Student: Which surface of thioredoxin does this antibody Fv cover?

Tutor: The loop carrying its catalytic cysteine, a neighbouring hydrophobic patch, and a positively charged edge. All structures and outcomes here are computed predictions, untested by experiment.

Student: The target sequence is: MKIEIYGTGCAKCRKLYQMVTETVKEMGVQAEVVKIEDLQAMMDKGVMITPALFINGEAVSAGRVPKKEEIVRMIKGDDN

The starting binder is: VH: QVQLQESGPGLVKPSQTLSLTCSFSGFSLSSSRVAVGWIRQPSGKGLEWLAYIYSNDNKDYNPSLKSRLTISKDTSKNQVSLKITSVTAADTAVYFCARVTLGTFDYWGQGTLVTVSS VL: DIQMTQSTSSLSASVGDRVTITCRASQRINKWLAWYQQKPGKAVKLLIYYSSLLESGVPSRFSGSGSGTDYTLTISSLQQEDFATYFCQQAYDVPATFGQGTKLEIK

Predicted structure:
Amino acid sequence: MKIEIYGTGCAKCRKLYQMVTETVKEMGVQAEVVKIEDLQAMMDKGVMITPALFINGEAVSAGRVPKKEEIVRMIKGDDN
Amino acid sequence: QVQLQESGPGLVKPSQTLSLTCSFSGFSLSSSRVAVGWIRQPSGKGLEWLAYIYSNDNKDYNPSLKSRLTISKDTSKNQVSLKITSVTAADTAVYFCARVTLGTFDYWGQGTLVTVSS
Amino acid sequence: DIQMTQSTSSLSASVGDRVTITCRASQRINKWLAWYQQKPGKAVKLLIYYSSLLESGVPSRFSGSGSGTDYTLTISSLQQEDFATYFCQQAYDVPATFGQGTKLEIK
């Protein structure tokens, strides 16, 4: 599982990264969690609103820090 | 040819609700990954950001005014609305709407003056 | 909140001059800084984003630079149409915040 977080490095971005990292660890899921702060990478990915959260290449959140319960559902794939 | 245009009441009495509409063309909030924001400028003063609304209906508000602000969109009409409750003379300003990409305002309307006066 | 400071409120210059306008952030903003031009009766215009990238359709005499907390806008050879007010804005975090503006006037 690959989880990507695009953002400027601001407070929202850091909070999201921390919450995702902790949630993956608590769930026991094997995932690579990466932070992407490069403008060109955002433009190439088509990211226009940050923070943006991607799970296995699919955009699942943008412009907010989801609640932990939401992150759990997103990682499980409940929204398909 | 992205274009945005503000419309508002011109004059509002103190304690009333100020309602503003941003009409835009050349992009859509239904299928694009952009936002629309509101910024104001009191006479002879700097620019103050008020709110964003994102294509996915997430919103951000200026925390100094958050309790008084409501932003909404009508995606089918390409419109964004802002309401400011309980206005005072301090809310007298030119109000702009703008398209937002990665926190930057790449296209602005011409602005609409709103005066709060008895 | 990130405060943006433009220490100079007004500058006088002549056509052909090189002009530099400065902007300082109250914390590091990782080059997430934009410059805008405002003229009376006209829509505000984005000039520079991400500290140094020129918006499409903006003349090449405009350039931006900086990192960390200190950023500059440079106009290499001032033209008559460049007399305006210039604002910086940080795009690093919410709330979006602007400098107070620098008015560029004819000498």
């Amino acid at each position: 599982m690959k989880i990507e977080i695009y953002g400027t490095g601001c407070a929202k971005c850091r909070k999201l990264y921390q919450m995702v990292t902790e949630t993956v660890k608590e769930m026991g899921v094997q995932a690579e969690v990466v932070k992407i702060e490069d403008l060109q990478a955002m433009m190439d990915k088509g990211v226009m609103i940050t923070p943006a959260l991607f799970i296995n290449g699919e955009a699942v959140s943008a412009g907010r820090v989801p609640k932990k319960e939401e992150i759990v559902r997103m990682i499980k794939g409940d929204d398909n | 040819q992205v274009q945005l245009q503000e419309s508002g009441p011109g004059l509002v009495k103190p304690s009333q609700t100020l309602s503003l509409t941003c009409s835009f063309s050349g992009f859509s909030l239904s299928s694009s990954r952009v936002a629309v924001g509101w910024i104001r400028q009191p006479s002879g003063k700097g620019l103050e950001w008020l709110a964003y609304i994102y294509s996915n209906d997430n919103k951000d508000y200026n925390p100094s005014l958050k309790s008084r602000l409501t932003i909404s969109k009508d995606t089918s009409k390409n419109q964004v609305s802002l309401k400011i409750t309980s206005v005072t003379a301090a809310d007298t300003a030119v109000y702009f709407c703008a398209r937002v990409t990665l926190g930057t305002f790449d296209y602005w309307g011409q602005g609409t003056l709103v005066t709060v006066s008895s | 909140d990130i405060q943006m400071t433009q220490s100079t409120s007004s500058l006088s210059a002549s056509v052909g001059d090189r002009v530099t306008i400065t902007c300082r952030a109250s914390q590091r903003i990782n080059k997430w800084l934009a410059w805008y031009q405002q003229k009376p009766g006209k829509a505000v215009k984005l000039l520079i984003y991400y500290s140094s990238l020129l918006e499409s359709g903006v003349p090449s005499r405009f350039s931006g630079s900086g990192s960390g907390t200190d950023y500059t806008l440079t106009i290499s050879s001032l033209q008559q149409e460049d007399f305006a007010t210039y604002f910086c804005q940080q795009a690093y975090d919410v709330p979006a915040t602007f400098g107070q503006g620098t008015k560029l006037e004819i000498k």

Tutor: HC and LC mark the binder's heavy and light chains; unmarked residues are thioredoxin's. Numbering runs sequentially along each chain.

Student: The first candidate has HC V34W and LC L53E. The old residues graze Ile49 and Leu39, respectively. Does it cost any binding?

Tutor: No, predicted binding improves, making this the baseline. The tryptophan finds no steady contact and the glutamate still grazes Leu39. HC Asn58 gains a hydrogen bond to Gly63's backbone, so the benefit may be indirect.

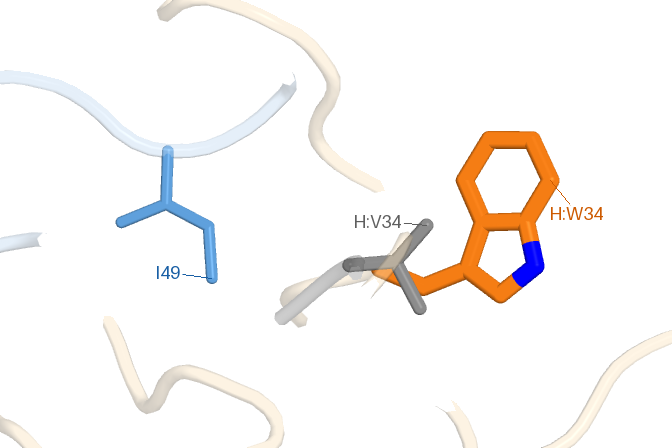
HC V34W near Ile49, with the old side chain gray, the new orange and target residues blue. Only one of the repeated predictions is pictured each time, with dashes for its possible hydrogen bonds; the text follows the consensus of the predictions, so the two can differ.

Student: HC N58D and LC Y92S? The asparagine bonds to Gly63 and rests against Arg64; the tyrosine covers Thr8, Gly9 and Cys10. How would you classify this?

Tutor: As affinity-reducing, in the prediction. The aspartate only brushes its neighbours, and the serine keeps just a backbone hydrogen bond to Thr8. Lost packing probably contributes.

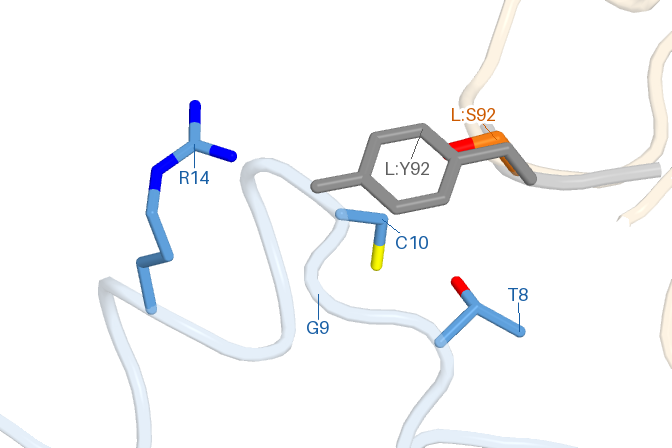
LC Y92S beside Thr8, Gly9 and Cys10.

Student: HC Arg33 lies against Met48, and LC Trp32 against Thr8, Leu39 and Met42. Do HC R33G and LC W32L improve binding?

Tutor: No, modelled binding worsens. Glycine hardly reaches Met48, and leucine misses Met42, probably being too small to span the patch.

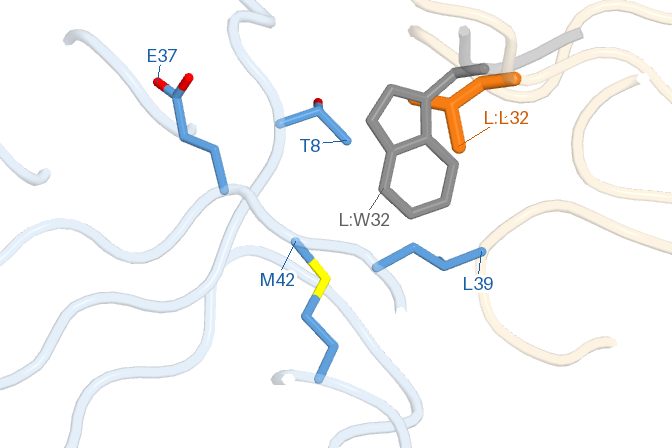
LC W32L with Thr8, Leu39 and Met42.

Student: HC Gly103 has no stable contact, while LC Tyr92 hydrogen-bonds to Gly9's backbone. Do HC G103R and LC Y92F strengthen or weaken the complex?

Tutor: They are predicted to strengthen it, and both join the baseline. Arginine bonds to Thr50's backbone. Phenylalanine loses the Gly9 bond but keeps the packing, suggesting the ring matters more than the hydroxyl.

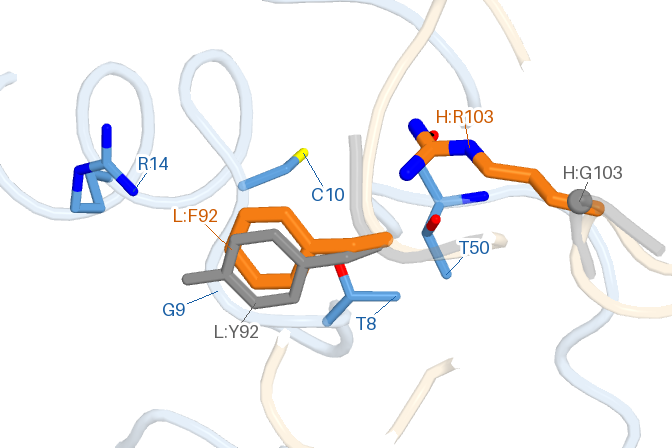
LC Y92F and HC G103R with Thr8, Gly9, Cys10 and Thr50.

Student: LC Tyr49, in the framework, skims Leu39; LC Asp93 contacts Cys10 and bonds to Ala11's backbone. Do LC Y49R and LC D93N cost anything?

Tutor: Yes, much predicted binding is lost. Arginine makes no lasting contact, and asparagine keeps Cys10 but drops the bond. A carboxylate may suit the backbone at that helix's start better.

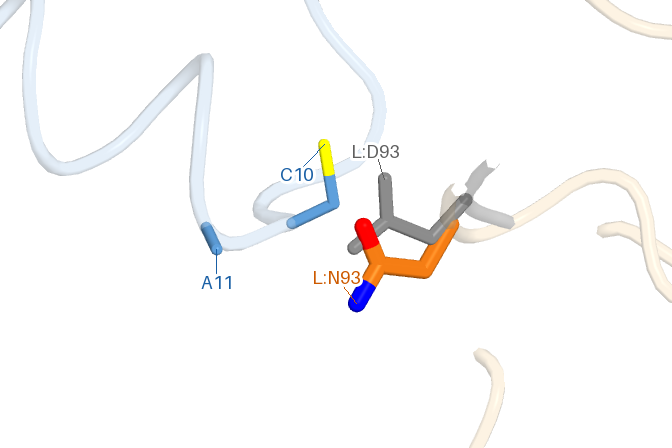
LC D93N beside Cys10 and Ala11.

Student: Classify HC R103H with LC F92T, replacing Thr50's bonding partner and the ring over Thr8 to Cys10.

Tutor: Predicted to reduce affinity. Histidine merely brushes Thr50, and threonine retains only the backbone bond to Thr8. Both seem to lack reach.

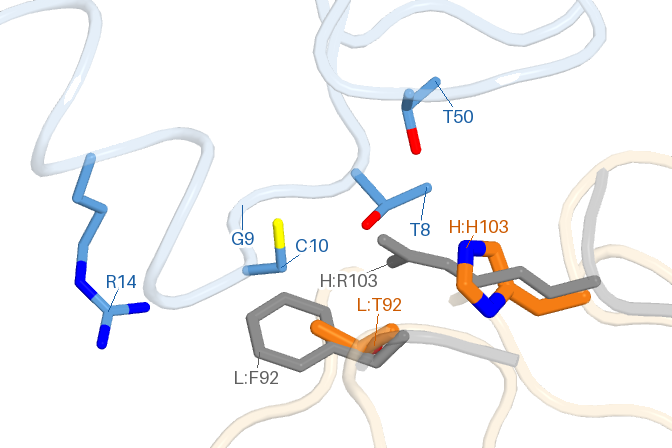
LC F92T and HC R103H with Thr8, Cys10 and Thr50.

Student: HC Ser55 grazes Ile49, and LC Trp32 spans Thr8, Leu39 and Met42. Does HC S55R with LC W32Q improve binding?

Tutor: No, expected binding is far worse. No reliable arrangement emerges, so contacts cannot explain it, though polar glutamine plausibly suits the hydrophobic patch poorly.

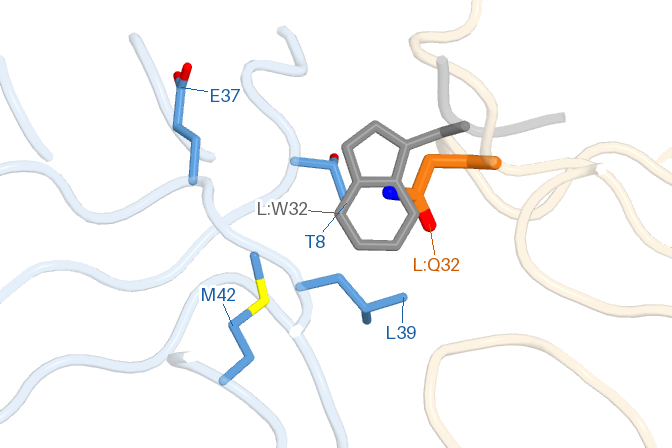
LC W32Q with Thr8, Leu39 and Met42.

Student: HC Asn56 now skims Ile49 and Ala62; LC Phe92 covers the cysteine loop. Is the complex stronger or weaker with HC N56D and LC F92S?

Tutor: Weaker, as modelled. Aspartate grazes Ala62 and Arg64, while serine loses the loop packing. HC Arg103 adds contacts with Thr8, Cys10 and Thr50, apparently without making up for it.

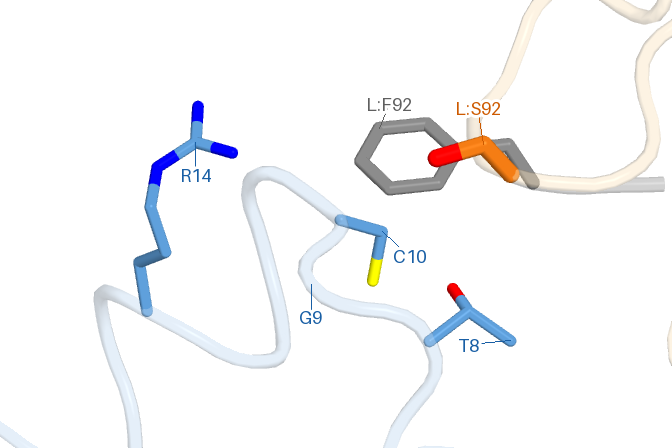
LC F92S beside Thr8, Gly9 and Cys10.

Student: HC Arg33 leans on Met48, and LC Tyr50 on Leu39. Is there a cost to HC R33V with LC Y50W?

Tutor: Yes, a large loss of predicted binding. Both replacements keep those partners, so the contacts leave this unexplained.

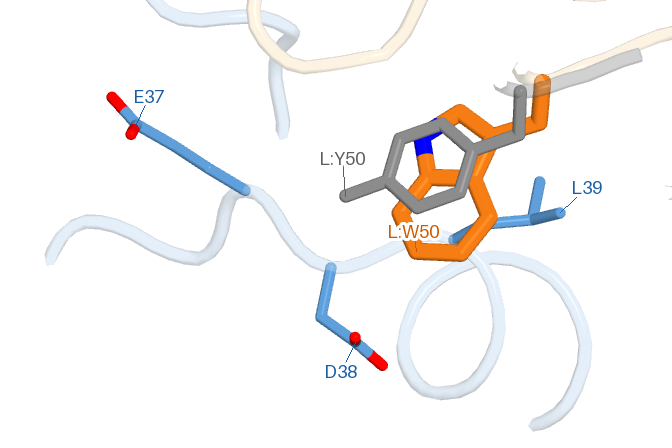
LC Y50W near Glu37, Asp38 and Leu39.

Student: HC Asp60 forms a salt bridge with Lys12, and LC Asn30 bonds to Thr8's backbone. Where do HC D60W and LC N30R fall?

Tutor: They lower computed affinity. Tryptophan lies against Lys12 and bonds to Gly63, arginine pairs with Glu37, and LC Asp93 trades Ala11 for Lys12. The new pairings seem worth less than the original network.

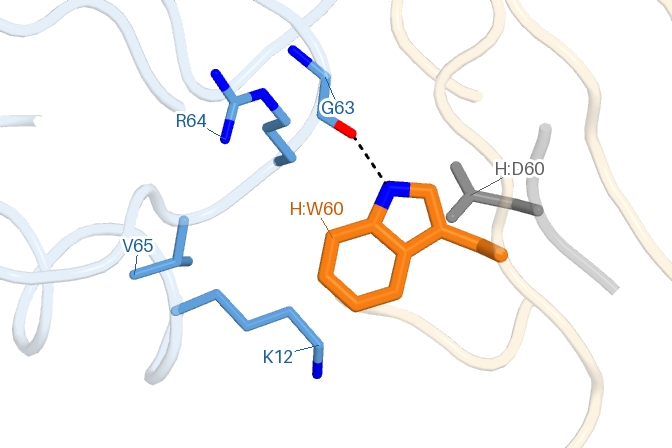
HC D60W with Lys12, Gly63 and Arg64.

Student: HC D60S also replaces Lys12's partner, and LC E53I replaces a glutamate grazing Leu39. Does the pair improve binding?

Tutor: No, predicted binding falls sharply, and the binder cannot be placed with confidence. Removing the charge facing Lys12 is a plausible cause, but is not isolated.

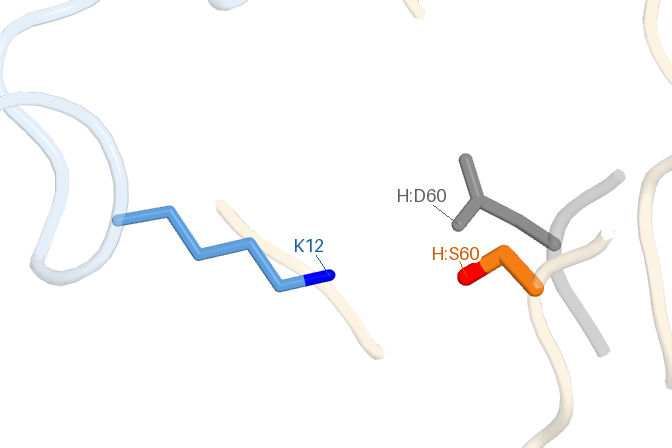
HC D60S beside Lys12.

Student: HC Arg103 bonds to Thr50, and LC Ala91 lightly touches Thr8. Do HC R103S and LC A91Y strengthen or weaken things?

Tutor: They greatly weaken the modelled complex. Serine contacts Met48, Ile49 and Thr50, while tyrosine only skims Thr8 and Thr50. The binder shifts, perhaps to accommodate that ring, losing HC Asp60's salt bridge and HC Leu102's packing against Met48.

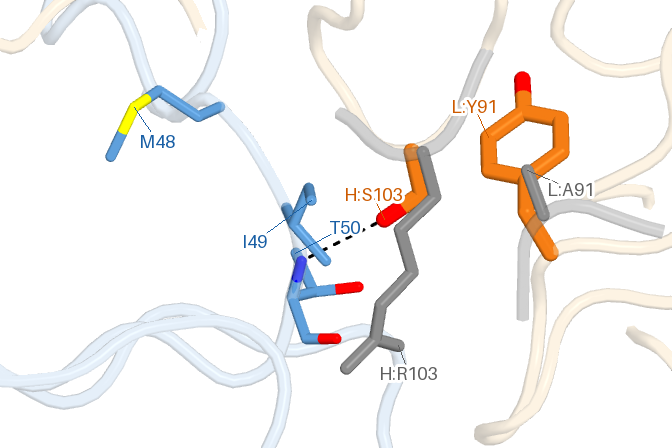
HC R103S and LC A91Y near Met48, Ile49 and Thr50, with the old binder overlaid on the new pose.

Student: Do HC D60W and HC R103M, replacing the partners of Lys12 and Thr50, cost binding?

Tutor: Yes, predicted binding drops. Tryptophan just brushes Gly63, while methionine meets Ile49 and Met48's backbone. The binder shifts, and HC Leu102 leaves Met48 for Val47. The original charged residues may help hold its orientation.

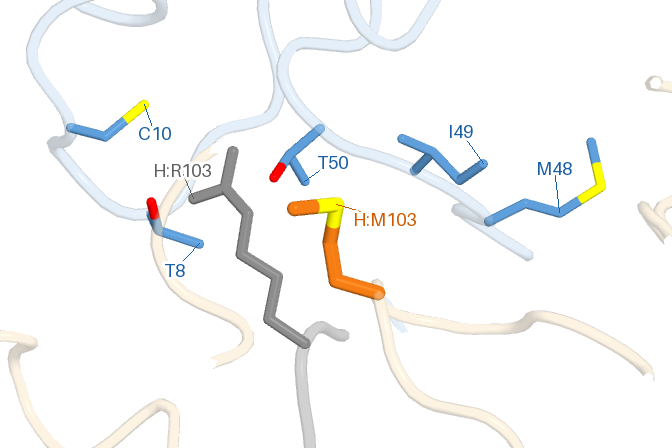
HC R103M with Met48, Ile49 and Thr50.

Student: HC Tyr54 sits against Ile49, and LC Tyr50 against Leu39. How do you classify HC Y54R with LC Y50V?

Tutor: Strongly affinity-reducing, by prediction, with no trustworthy pose to inspect. Broad tyrosine rings probably cover these hydrophobic residues better than charged arginine or small valine.

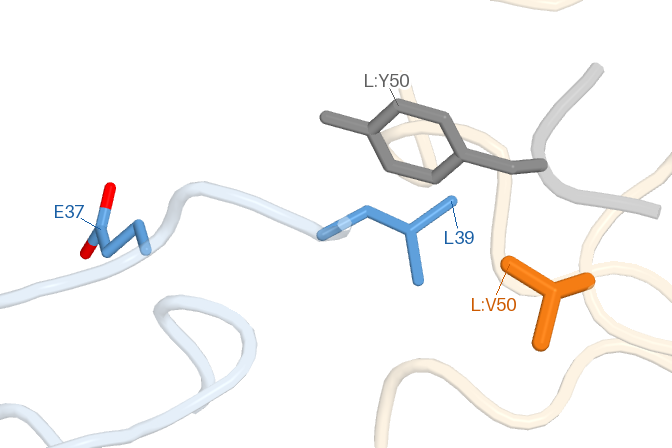
LC Y50V near Glu37 and Leu39.

Student: HC Asn56 grazes Ile49 and Ala62, and LC Phe92 covers Thr8 to Cys10. Do HC N56L and LC F92V help?

Tutor: No, computed binding is worse. Leucine has no persistent contact, and valine holds only Thr8. Hydrophobicity alone seems insufficient to replace the ring.

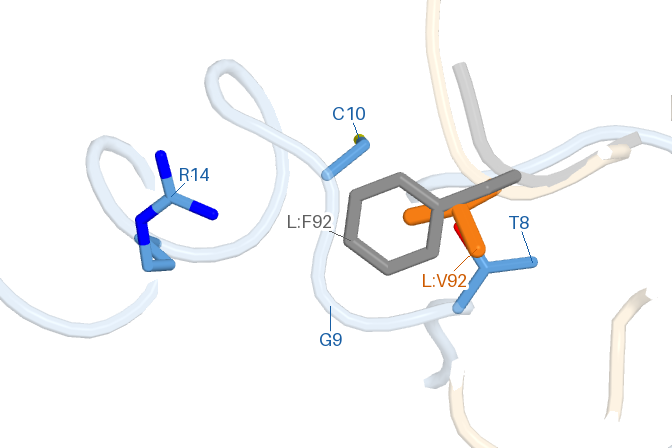
LC F92V beside Thr8, Gly9 and Cys10.

Student: HC A35S and HC V36M change residues with no steady target contact. Stronger or weaker?

Tutor: Stronger in the prediction, so this becomes the baseline. Serine grazes Ile49 and methionine makes no steady contact. That explains little; they may adjust the loop's support.

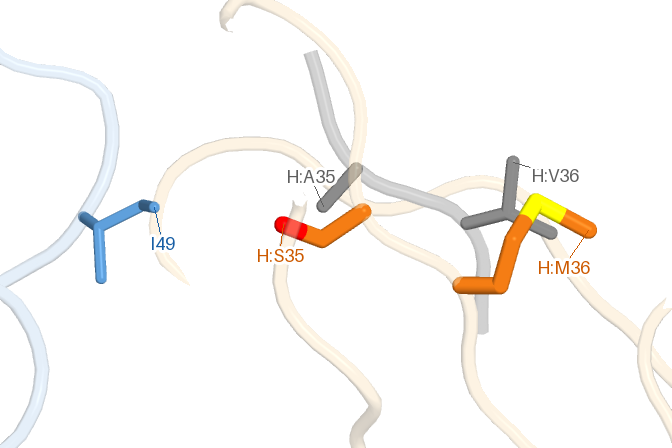
HC A35S and HC V36M near Ile49.

Student: HC Arg33 now only brushes Met48, while LC Asn30 bonds to Thr8. Do HC R33G and LC N30K cost anything?

Tutor: No, predicted binding roughly holds, and the baseline stays. Glycine skims Met48 and Ile49, lysine pairs with Glu37, and HC Trp34 and HC Leu102 gain contacts with Met48, perhaps offsetting the lost bond. This hints that LC W32L was the costlier change when paired with HC R33G.

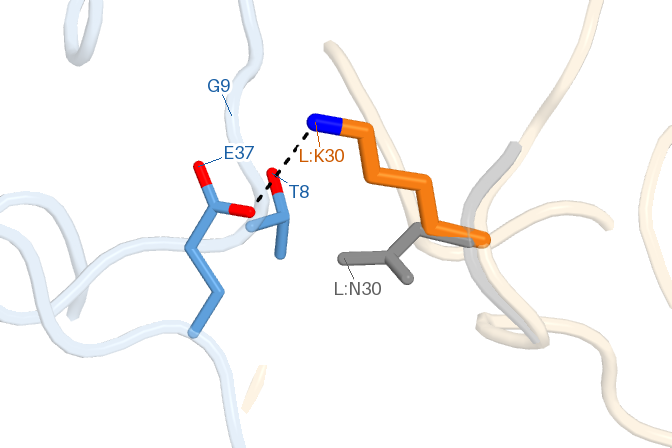
LC N30K with Thr8, Gly9 and Glu37.

Student: Which candidate is best overall?

Tutor: The one carrying HC V34W, A35S, V36M and G103R, with LC L53E and Y92F. Its predicted binding is far better than the start's, and its interface is confidently modelled.

Its sequence is: VH: QVQLQESGPGLVKPSQTLSLTCSFSGFSLSSSRWSMGWIRQPSGKGLEWLAYIYSNDNKDYNPSLKSRLTISKDTSKNQVSLKITSVTAADTAVYFCARVTLRTFDYWGQGTLVTVSS VL: DIQMTQSTSSLSASVGDRVTITCRASQRINKWLAWYQQKPGKAVKLLIYYSSELESGVPSRFSGSGSGTDYTLTISSLQQEDFATYFCQQAFDVPATFGQGTKLEIK

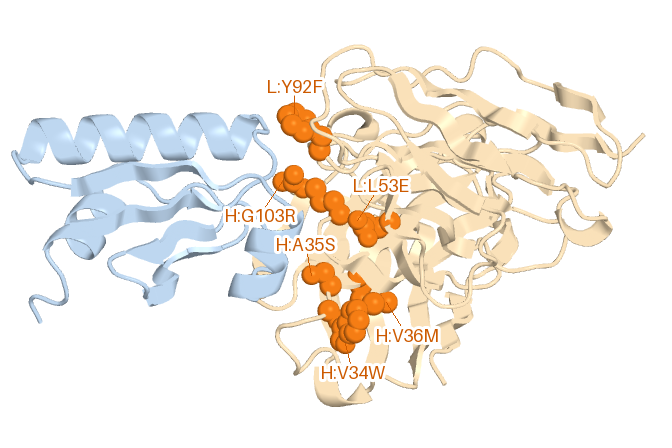
The final complex, with thioredoxin pale blue, the binder pale orange and changed side chains as orange spheres.

Student: What does this target want from a binder?

Tutor: The predictions favor aromatic cover: LC Phe92 over Thr8 to Cys10, LC Trp32 across Leu39 and Met42, LC Tyr49 and LC Tyr50 against Leu39, and HC Tyr54 against Ile49. HC Leu102 adds hydrophobic packing with Met42 and Met48.

Around that, they favor acids at HC 60 for Lys12 and LC 93 for Ala11's backbone. Asparagines at HC 56 and HC 58 bond to Ala62's backbone, and LC Asn30 to Thr8's, though lysine seems tolerable there. Arginine is the favored choice at HC 103, although its Thr50 bond is not evident in the final complex.

They argue against shrinking those rings, neutralizing those acids or adding bulk at LC 91. Since every candidate pairs changes, each single-position preference remains an inference.